Scientist: The target is a cupin fold metalloprotein of the WbuC family: MIKITDKLMNTLSSKAKTSVRKRCNYNFHNSNSDCIQRFLNVAEPDTYVRSHKHENPDKIEIFLILKGRVLVIEFDDDGKITDHIILDSEKGNNGVEISPKTWHSFIVLKEGSVLYEIKEGPYIMETDKIFAEWAPEEGTKEAQKFNEKILSNLKIHLS

The starting design is an 86-residue minibinder: MTYSPRERRQFELGQRNLRELIAEVAGDGERAAAVEALLARIEARYAAGTFSGKDAFAAQDILFRYLPVDQRDDMLEFNELVGDQT

Co-folded model of the target and the binder:
Amino acid sequence: MIKITDKLMNTLSSKAKTSVRKRCNYNFHNSNSDCIQRFLNVAEPDTYVRSHKHENPDKIEIFLILKGRVLVIEFDDDGKITDHIILDSEKGNNGVEISPKTWHSFIVLKEGSVLYEIKEGPYIMETDKIFAEWAPEEGTKEAQKFNEKILSNLKIHLS
Amino acid sequence: MTYSPRERRQFELGQRNLRELIAEVAGDGERAAAVEALLARIEARYAAGTFSGKDAFAAQDILFRYLPVDQRDDMLEFNELVGDQT
């Protein structure tokens, strides 16, 4: 039995706050070759997840909110928002499933947010993600402005 | 031989994590031998100038296989350098 507890999540949130990326994964699978990749994605509001899709190999991806608030966004090929949801552990918006070949990202809205992610395996770093050309690179000033623009367009506030 | 700062750190963390894993699995001779063999191979490849991200990925995979899930917070920095799901 693998237990997901507040103690584990709080420890991981503390590590995410000191991470350069402002997020960290905690993996539960027993190999990168496992057919079901399972992990916590523990993230802070300052994190930037570059918009991407899973194609060749095609992968279904599931996000379940365990703690906090996370905006999940889907885009068309031109980077226009086509759908969104605020996952909130206290308001009954508990999760989403993302179809293969779908441009998506998320923006963390509350400190100490925790997603449980399930994704098809195997995990191969070189082919796992296709990054969107219209989305800025991680670690740039443009990355944070990109997220701010999304929040402004959707009229969503942090906290 | 010339390694990038990222490659050097991948090797350093991979070596440290594998050494710690050997201690963790010391009571299981087959697992200990497997981890020791991988560590020896990675160290030889680093010394020869042929270490790459593929070696770091192999280290990550054996850590997932044998390191108990409740001890995987020790892998967080290593996973960030090797690549993770996010």
């Amino acid at each position: 039995m693998i237990k997901i507890t507040d103690k584990l999540m709080n420890t991981l949130s503390s590590k995410a706050k000191t991470s350069v990326r402002k997020r960290c994964n905690y993996n539960f699978h027993n190999s990168n070759s496992d057919c079901i990749q399972r992990f916590l994605n523990v993230a802070e509001p300052d994190t930037y997840v570059r918009s991407h899709k899973h194609e060749n190999p095609d992968k279904i991806e599931i996000f379940l909110i365990l703690k906090g608030r996370v905006l999940v966004i889907e885009f068309d090929d031109d980077g226009k928002i086509t759908d969104h949801i605020i996952l909130d552990s206290e308001k009954g918006n508990n999760g989403v499933e993302i179809s293969p070949k779908t441009w998506h990202s998320f923006i963390v809205l509350k400190e100490g947010s925790v997603l449980y992610e399930i994704k098809e395996g195997p995990y191969i770093m070189e082919t796992d993600k296709i990054f969107a050309e219209w989305a800025p690179e991680e670690g740039t000033k443009e990355a944070q402005k990109f997220n701010e623009k999304i929040l402004s367009n959707l009229k969503i506030h942090l906290s | 031989m010339t390694y990038s700062p990222r490659e050097r750190r991948q090797f350093e963390l991979g070596q440290r994590n594998l050494r710690e894993l050997i201690a963790e699995v010391a009571g299981d001779g087959e697992r200990a031998a497997a981890v020791e063999a991988l560590l020896a191979r990675i160290e030889a490849r680093y010394a020869a100038g042929t270490f790459s991200g593929k070696d770091a990925f192999a280290a990550q995979d054996i850590l997932f296989r044998y390191l108990p899930v409740d001890q995987r917070d020790d892998m967080l920095e290593f996973n960030e350098l090797v690549g993770d799901q996010t």

How does it sit?

Colleague: All the complexes here are modelled, so structures and binding outcomes are predictions, not measurements. The binder's third helix lies along the target loop from H29 to N32. Its fourth helix and the preceding loop cover the target's Y26 and nearby helix residues L12 and K15. Its tail, D84 to T86, reaches target strand residues including N25, Q37, F39 and K119.

Scientist: What verdict would you give the substitution Q60H in the binder?

Colleague: Very unfavourable; predicted binding drops sharply. Q60, in the third helix, hydrogen-bonds to target N32. The histidine variant has no reliable placement, so contacts cannot explain the loss.

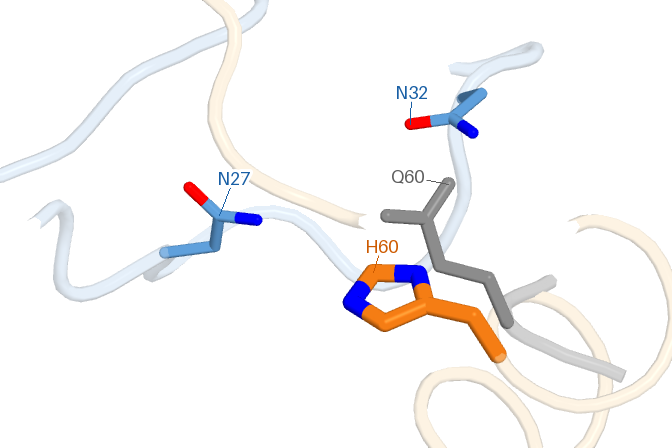
Q60H beside target N27 and N32, with the old side chain gray, the new one orange and target residues blue. Each close-up shows one of several predicted models, with close polar atoms joined by dashes; the text follows the consensus of the predictions, so the two can differ.

Scientist: Will the target be bound less tightly after F64L?

Colleague: No, more tightly, by prediction. On the third helix, phenylalanine rests against target N27, H29, N30 and N32; leucine meets N27, N30 and S31. A smaller side chain may fit this polar loop better. This variant becomes the current lead.

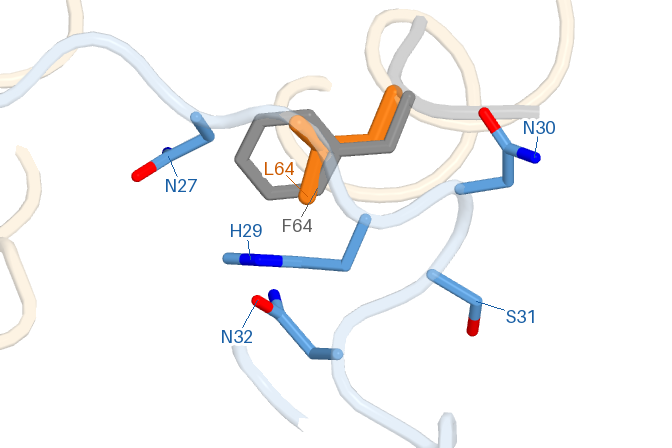
F64L with target N27, H29, N30, S31 and N32.

Scientist: True or false: compared with the current lead, Q71I/E80D changes binding very little.

Colleague: False; computed binding deteriorates greatly. Binder Q71 only brushes target Y26, while E80 hydrogen-bonds to the backbone of target V20 and R21. No dependable complex emerges, and neither substitution can be blamed alone.

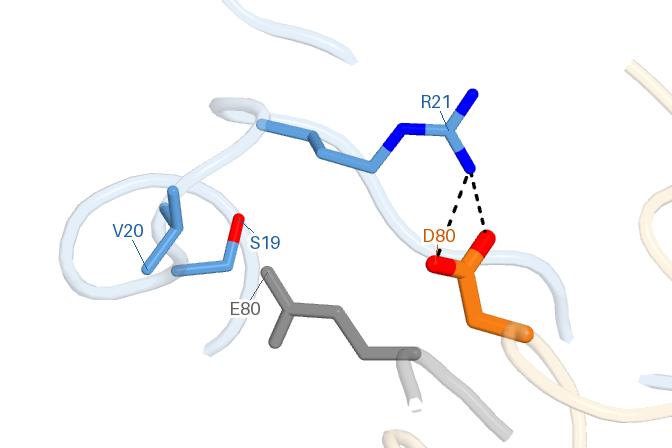
E80D with target S19, V20 and R21.

Scientist: Does T86Q strengthen binding?

Colleague: No, predicted binding gets weaker. The terminal threonine hydrogen-bonds to target R21, R23 and N25. Glutamine bonds instead to target Q37, K119 and K129, while binder Q85 loses its bonds to Q37 and K119. The neighbouring glutamines seem to compete.

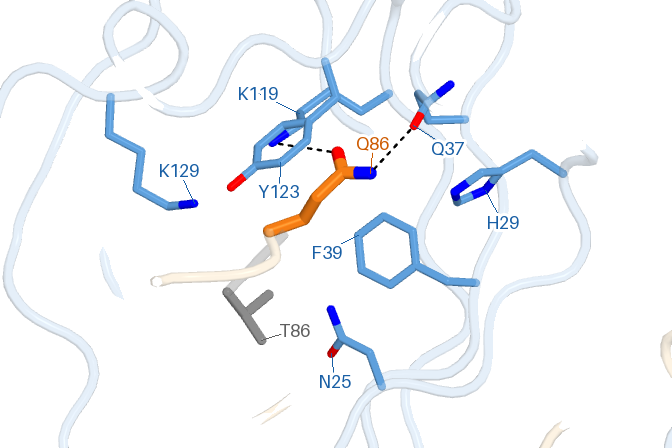
T86Q with target N25, Q37, F39, K119, Y123 and K129.

Scientist: What is your verdict on D73F?

Colleague: Neutral; modelled binding is flat. D73, in the fourth helix, forms a salt bridge with target K15. Phenylalanine trades that for contact with target L8, T11, L12, K15 and Y26, perhaps an even exchange. It is not kept.

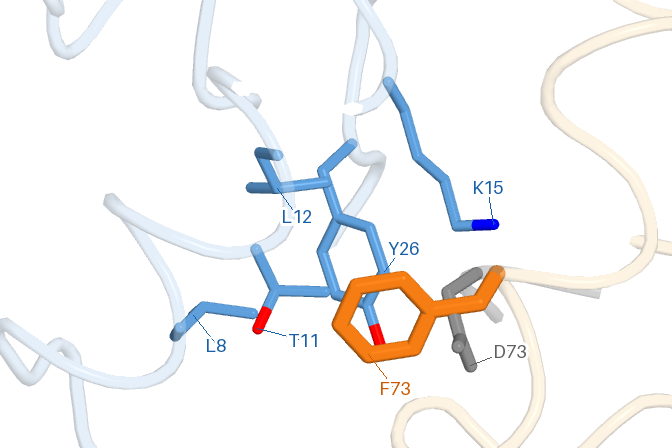
D73F with target L8, T11, L12, K15 and Y26.

Scientist: Will the target be held less tightly after R65K/Q85F?

Colleague: Yes, less tightly in the prediction. Binder R65 shares a backbone hydrogen bond with target N30, which lysine only grazes. Binder Q85 bonds to target N25, Q37, K119 and K129, whereas phenylalanine finds no lasting partner. Losing that polar network plausibly hurts, though the two effects are not separated.

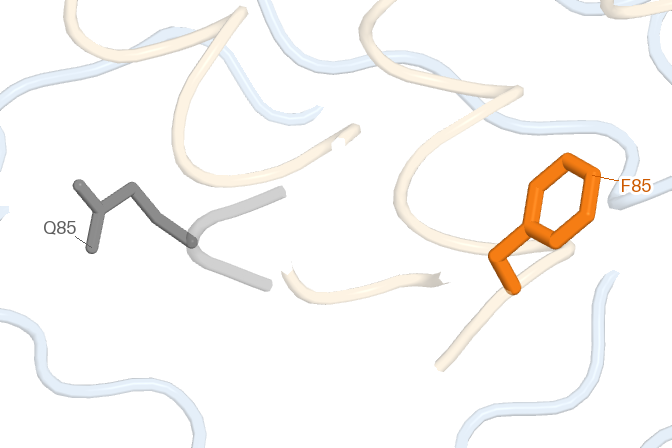
Q85F, with the old binder laid onto the new pose and no target residue near enough to draw.

Scientist: True or false: D73L makes little difference.

Colleague: False; predicted binding improves. Leucine gives up the salt bridge to target K15 and nestles against T11, L12 and Y26, while binder L76 also gains contact with target L12. This largely nonpolar patch appears to suit leucine better than the bulkier phenylalanine. D73L joins the current lead.

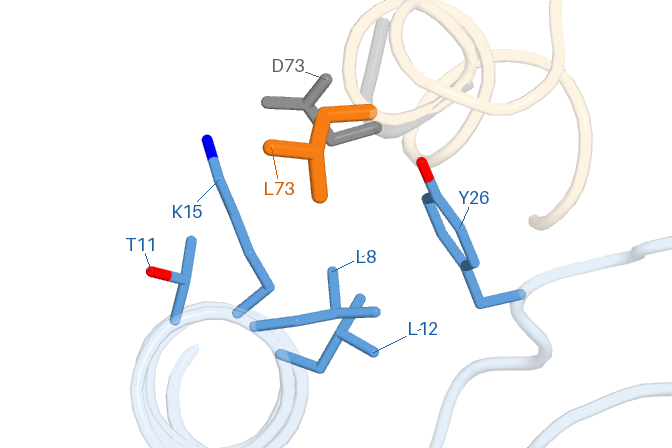
D73L with target L8, T11, L12, K15 and Y26.

Scientist: Does L73Y strengthen binding?

Colleague: No, it is expected to weaken. Tyrosine touches target K15 and Y26 but loses T11 and L12. Its large, hydroxyl-bearing ring may not settle where leucine does.

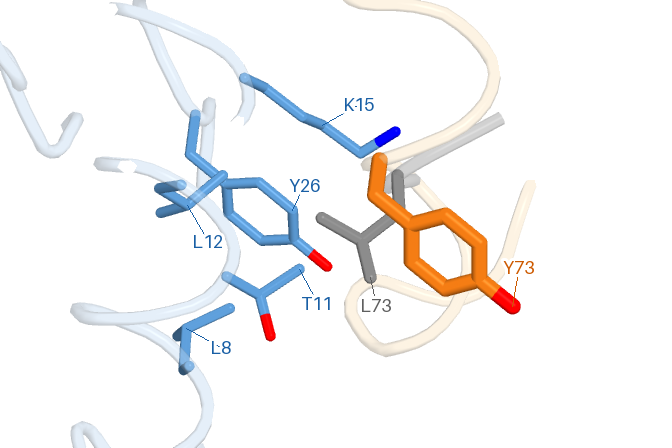
L73Y with target L8, T11, L12, K15 and Y26.

Scientist: How would you judge L73P?

Colleague: Very unfavourable; computed binding falls steeply. Proline also meets target K15 and Y26 and loses T11 and L12, and binder L76 lets go of target L12. Lacking a backbone amide hydrogen, proline may additionally disturb the fourth helix.

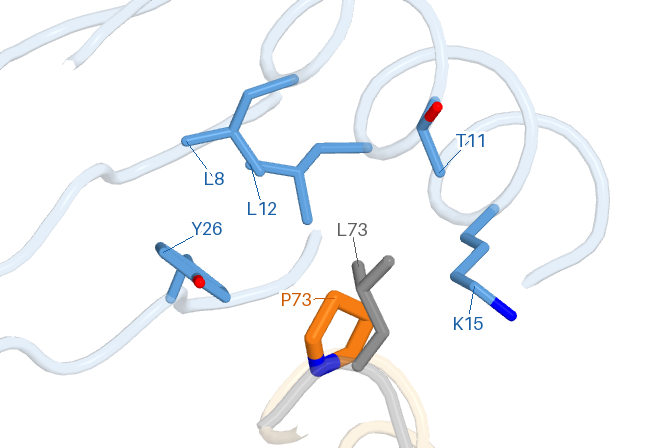
L73P with target L8, T11, L12, K15 and Y26.

Scientist: Will binding be looser after Q60H/I62L?

Colleague: No, it is predicted to be tighter, and both substitutions are carried forward. Histidine replaces the hydrogen bond to target N32 with glancing contact at N27 and N32. Binder position 62, also in the third helix, has no persistent target contact before or after. Since Q60H alone fares badly in the starting design, I62L or the intervening F64L and D73L may change its effect. The contacts do not show how.

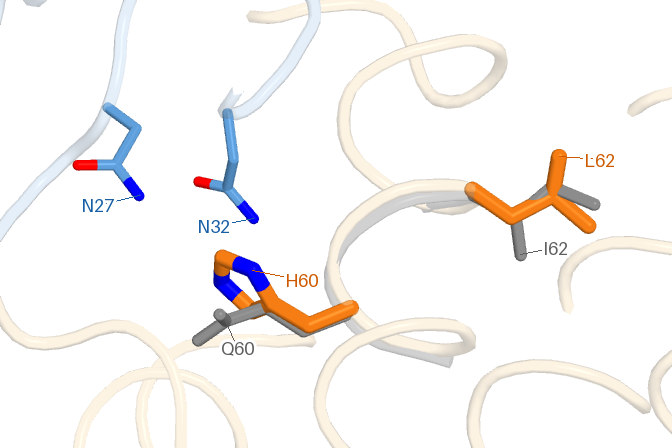
Q60H/I62L with target N27 and N32.

Scientist: True or false: L64M/L73F leaves binding much as it is.

Colleague: False; modelled binding deteriorates greatly. Methionine keeps leucine's contacts with target N27 and S31 and adds H29. Phenylalanine keeps target T11, L12 and Y26 and adds L8. Meanwhile, binder Q85 loses its backbone bond to target N25. The added bulk may shift the binder, but neither substitution is isolated here.

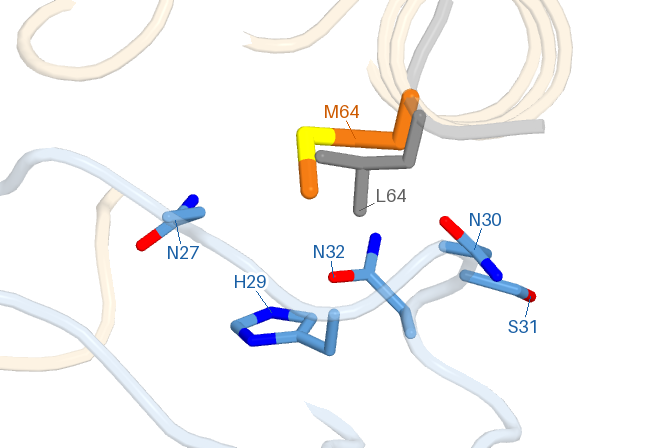
L64M with target N27, H29, N30, S31 and N32.

Scientist: Does V82I strengthen binding?

Colleague: No, predicted binding stays about the same. At the end of the fourth helix, either side chain merely skims target Y123 and M125, so the extra carbon probably has little to do. Valine stays.

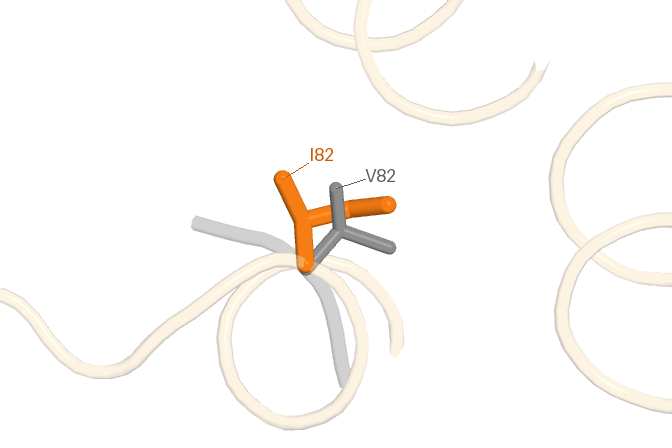
V82I, with no target residue near enough to draw.

Scientist: What verdict would you give D70I/L76F?

Colleague: Very unfavourable; predicted binding goes far down, and the binder sits differently. Its loop position 70 loses a faint contact with target Y26. Position 76 leaves target L12 and K15 for R21. The ring may not fit leucine's place, although D70I could also contribute.

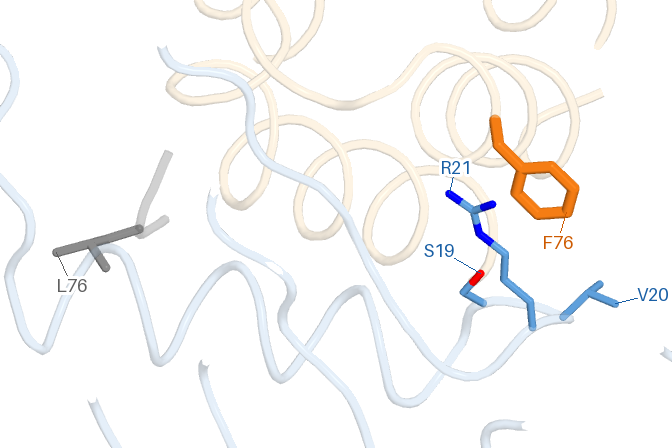
L76F with target S19, V20 and R21, the old binder laid onto the new pose.

Scientist: Will the target be bound less tightly after E80D/G83T?

Colleague: No, more tightly, as computed. Binder E80 lies against target R21, and the shorter aspartate adds a salt bridge to it. In the tail, threonine rests on target Y123, which glycine hardly reaches. Either could help, and both enter the current lead. E80D is also part of the poorly faring Q71I/E80D, so a pair's outcome need not hold for each member.

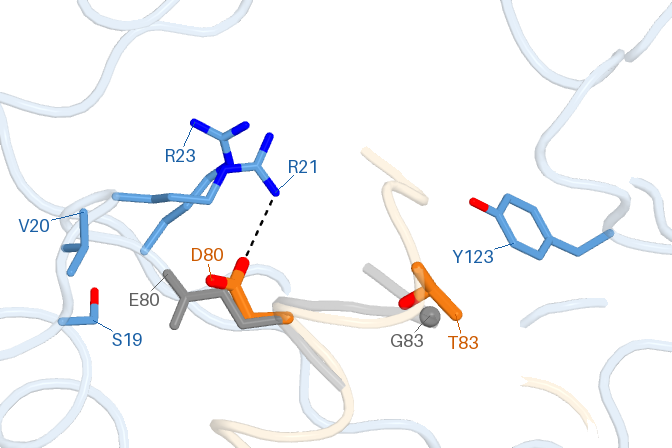
E80D/G83T with target S19, V20, R21, R23 and Y123.

Scientist: True or false: D84M changes binding very little.

Colleague: False; expected binding deteriorates severely, with no trustworthy placement. Binder D84 makes a salt bridge with target R21 and uses its backbone to bond to Y123 and K129. Methionine removes a negative charge that these basic surroundings probably favour.

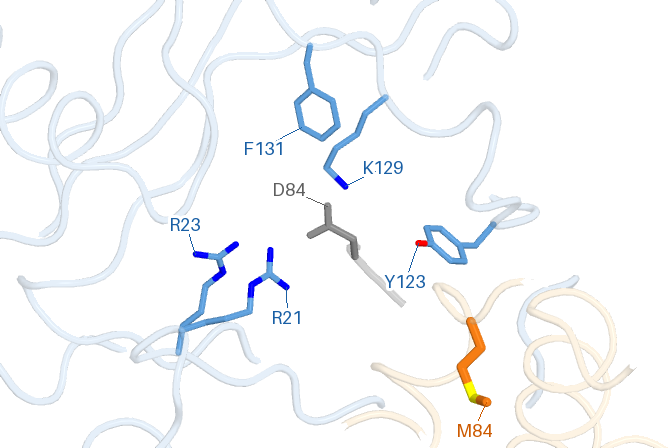
D84M laid onto the earlier design's pose, with target R21, R23, Y123, K129 and F131.

Scientist: Does D70E strengthen binding?

Colleague: Yes, predicted binding strengthens, and the substitution is kept. Aspartate brushes target Y26, and glutamate brushes M1 and Y26, which explains little. The benefit may be indirect: binder D61 gains a hydrogen bond to target S31, and binder D84 a salt bridge with target K129.

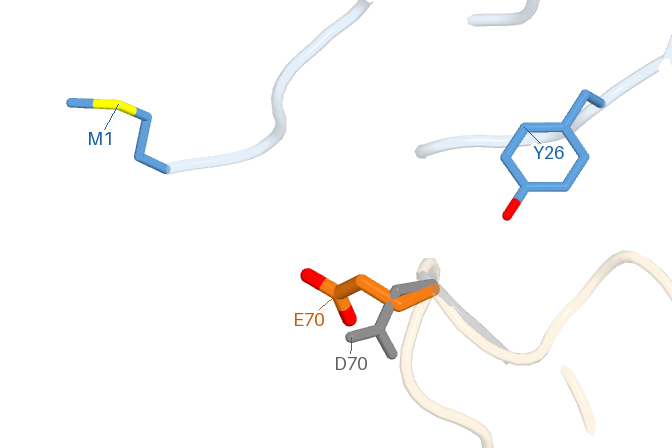
D70E with target M1 and Y26.

Scientist: What is your verdict on T83W?

Colleague: Very unfavourable; modelled binding drops sharply. Threonine contacts target Y123, while tryptophan also reaches N25, N27, H29 and F39 and hydrogen-bonds to N32. However, binder Q85 and T86 lose backbone bonds to target N25 and K119, respectively. The large ring may gain its contacts by displacing the tail.

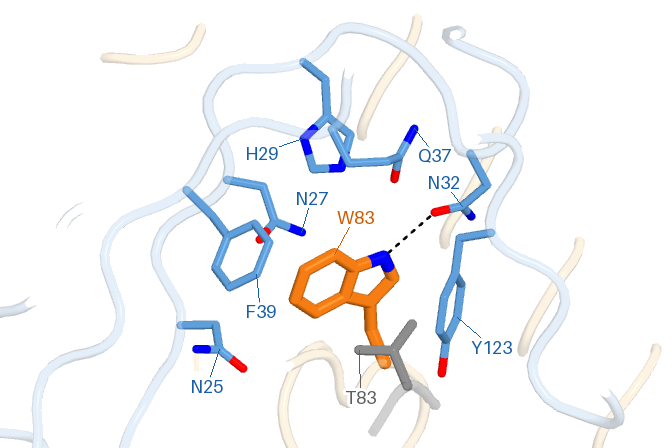
T83W with target N25, N27, H29, N32, F39 and Y123.

Scientist: Will the target be held less tightly after R72M?

Colleague: Yes, far less tightly, by prediction. R72, in the fourth helix, leans on target Y26 and hydrogen-bonds to the backbone of N27 and H29. Methionine's side chain cannot donate those bonds, which may be why the variant finds no convincing position.

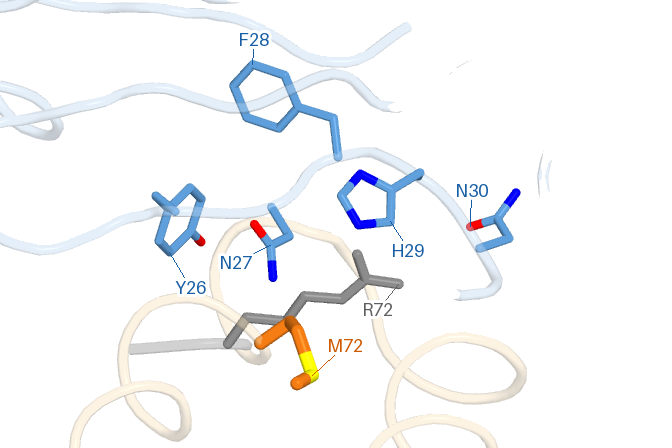
R72M laid onto the earlier design's pose, with target Y26, N27, F28, H29 and N30.

Scientist: Which design comes out best overall?

Colleague: The one carrying Q60H/I62L/F64L/D70E/D73L/E80D/G83T. It is predicted to bind far better than the start, with a confidently modelled interface. Its sequence is: MTYSPRERRQFELGQRNLRELIAEVAGDGERAAAVEALLARIEARYAAGTFSGKDAFAAHDLLLRYLPVEQRLDMLEFNDLVTDQT

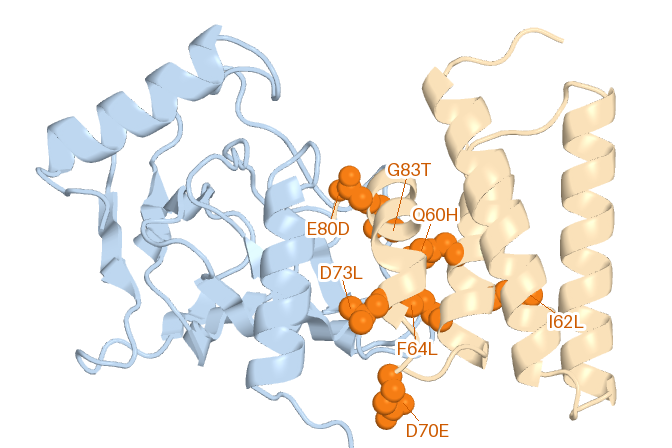
The whole final complex, with the target pale blue, the binder pale orange and side chains that differ from the start as orange spheres.

Scientist: So what does this target want from a binder?

Colleague: The predictions favour moderately sized nonpolar side chains at the packing sites: leucine at binder position 64 against target N30 and S31, and leucines at 73 and 76 around target L12 and Y26. Binder V69 and R72 also lie on that tyrosine, with the arginine bonding to the target backbone.

They also favour a polar, acidic end to the binder. D84 pairs with target R21, R23 and K129, and Q85 hydrogen-bonds to target Q37 and K119. Binder D80 by target R21 and binder T83 on target Y123 are supported only as a pair, as are the binder's H60 and L62. Glutamate is preferred to aspartate at 70, despite little direct contact.

The predictions argue against replacing binder R72 or D84 with a nonpolar chain like methionine, and against proline or tyrosine at 73, tryptophan at 83 and glutamine at 86. They favour side chains that fit while leaving the tail's hydrogen bonds largely in place, over those that simply touch more of the target.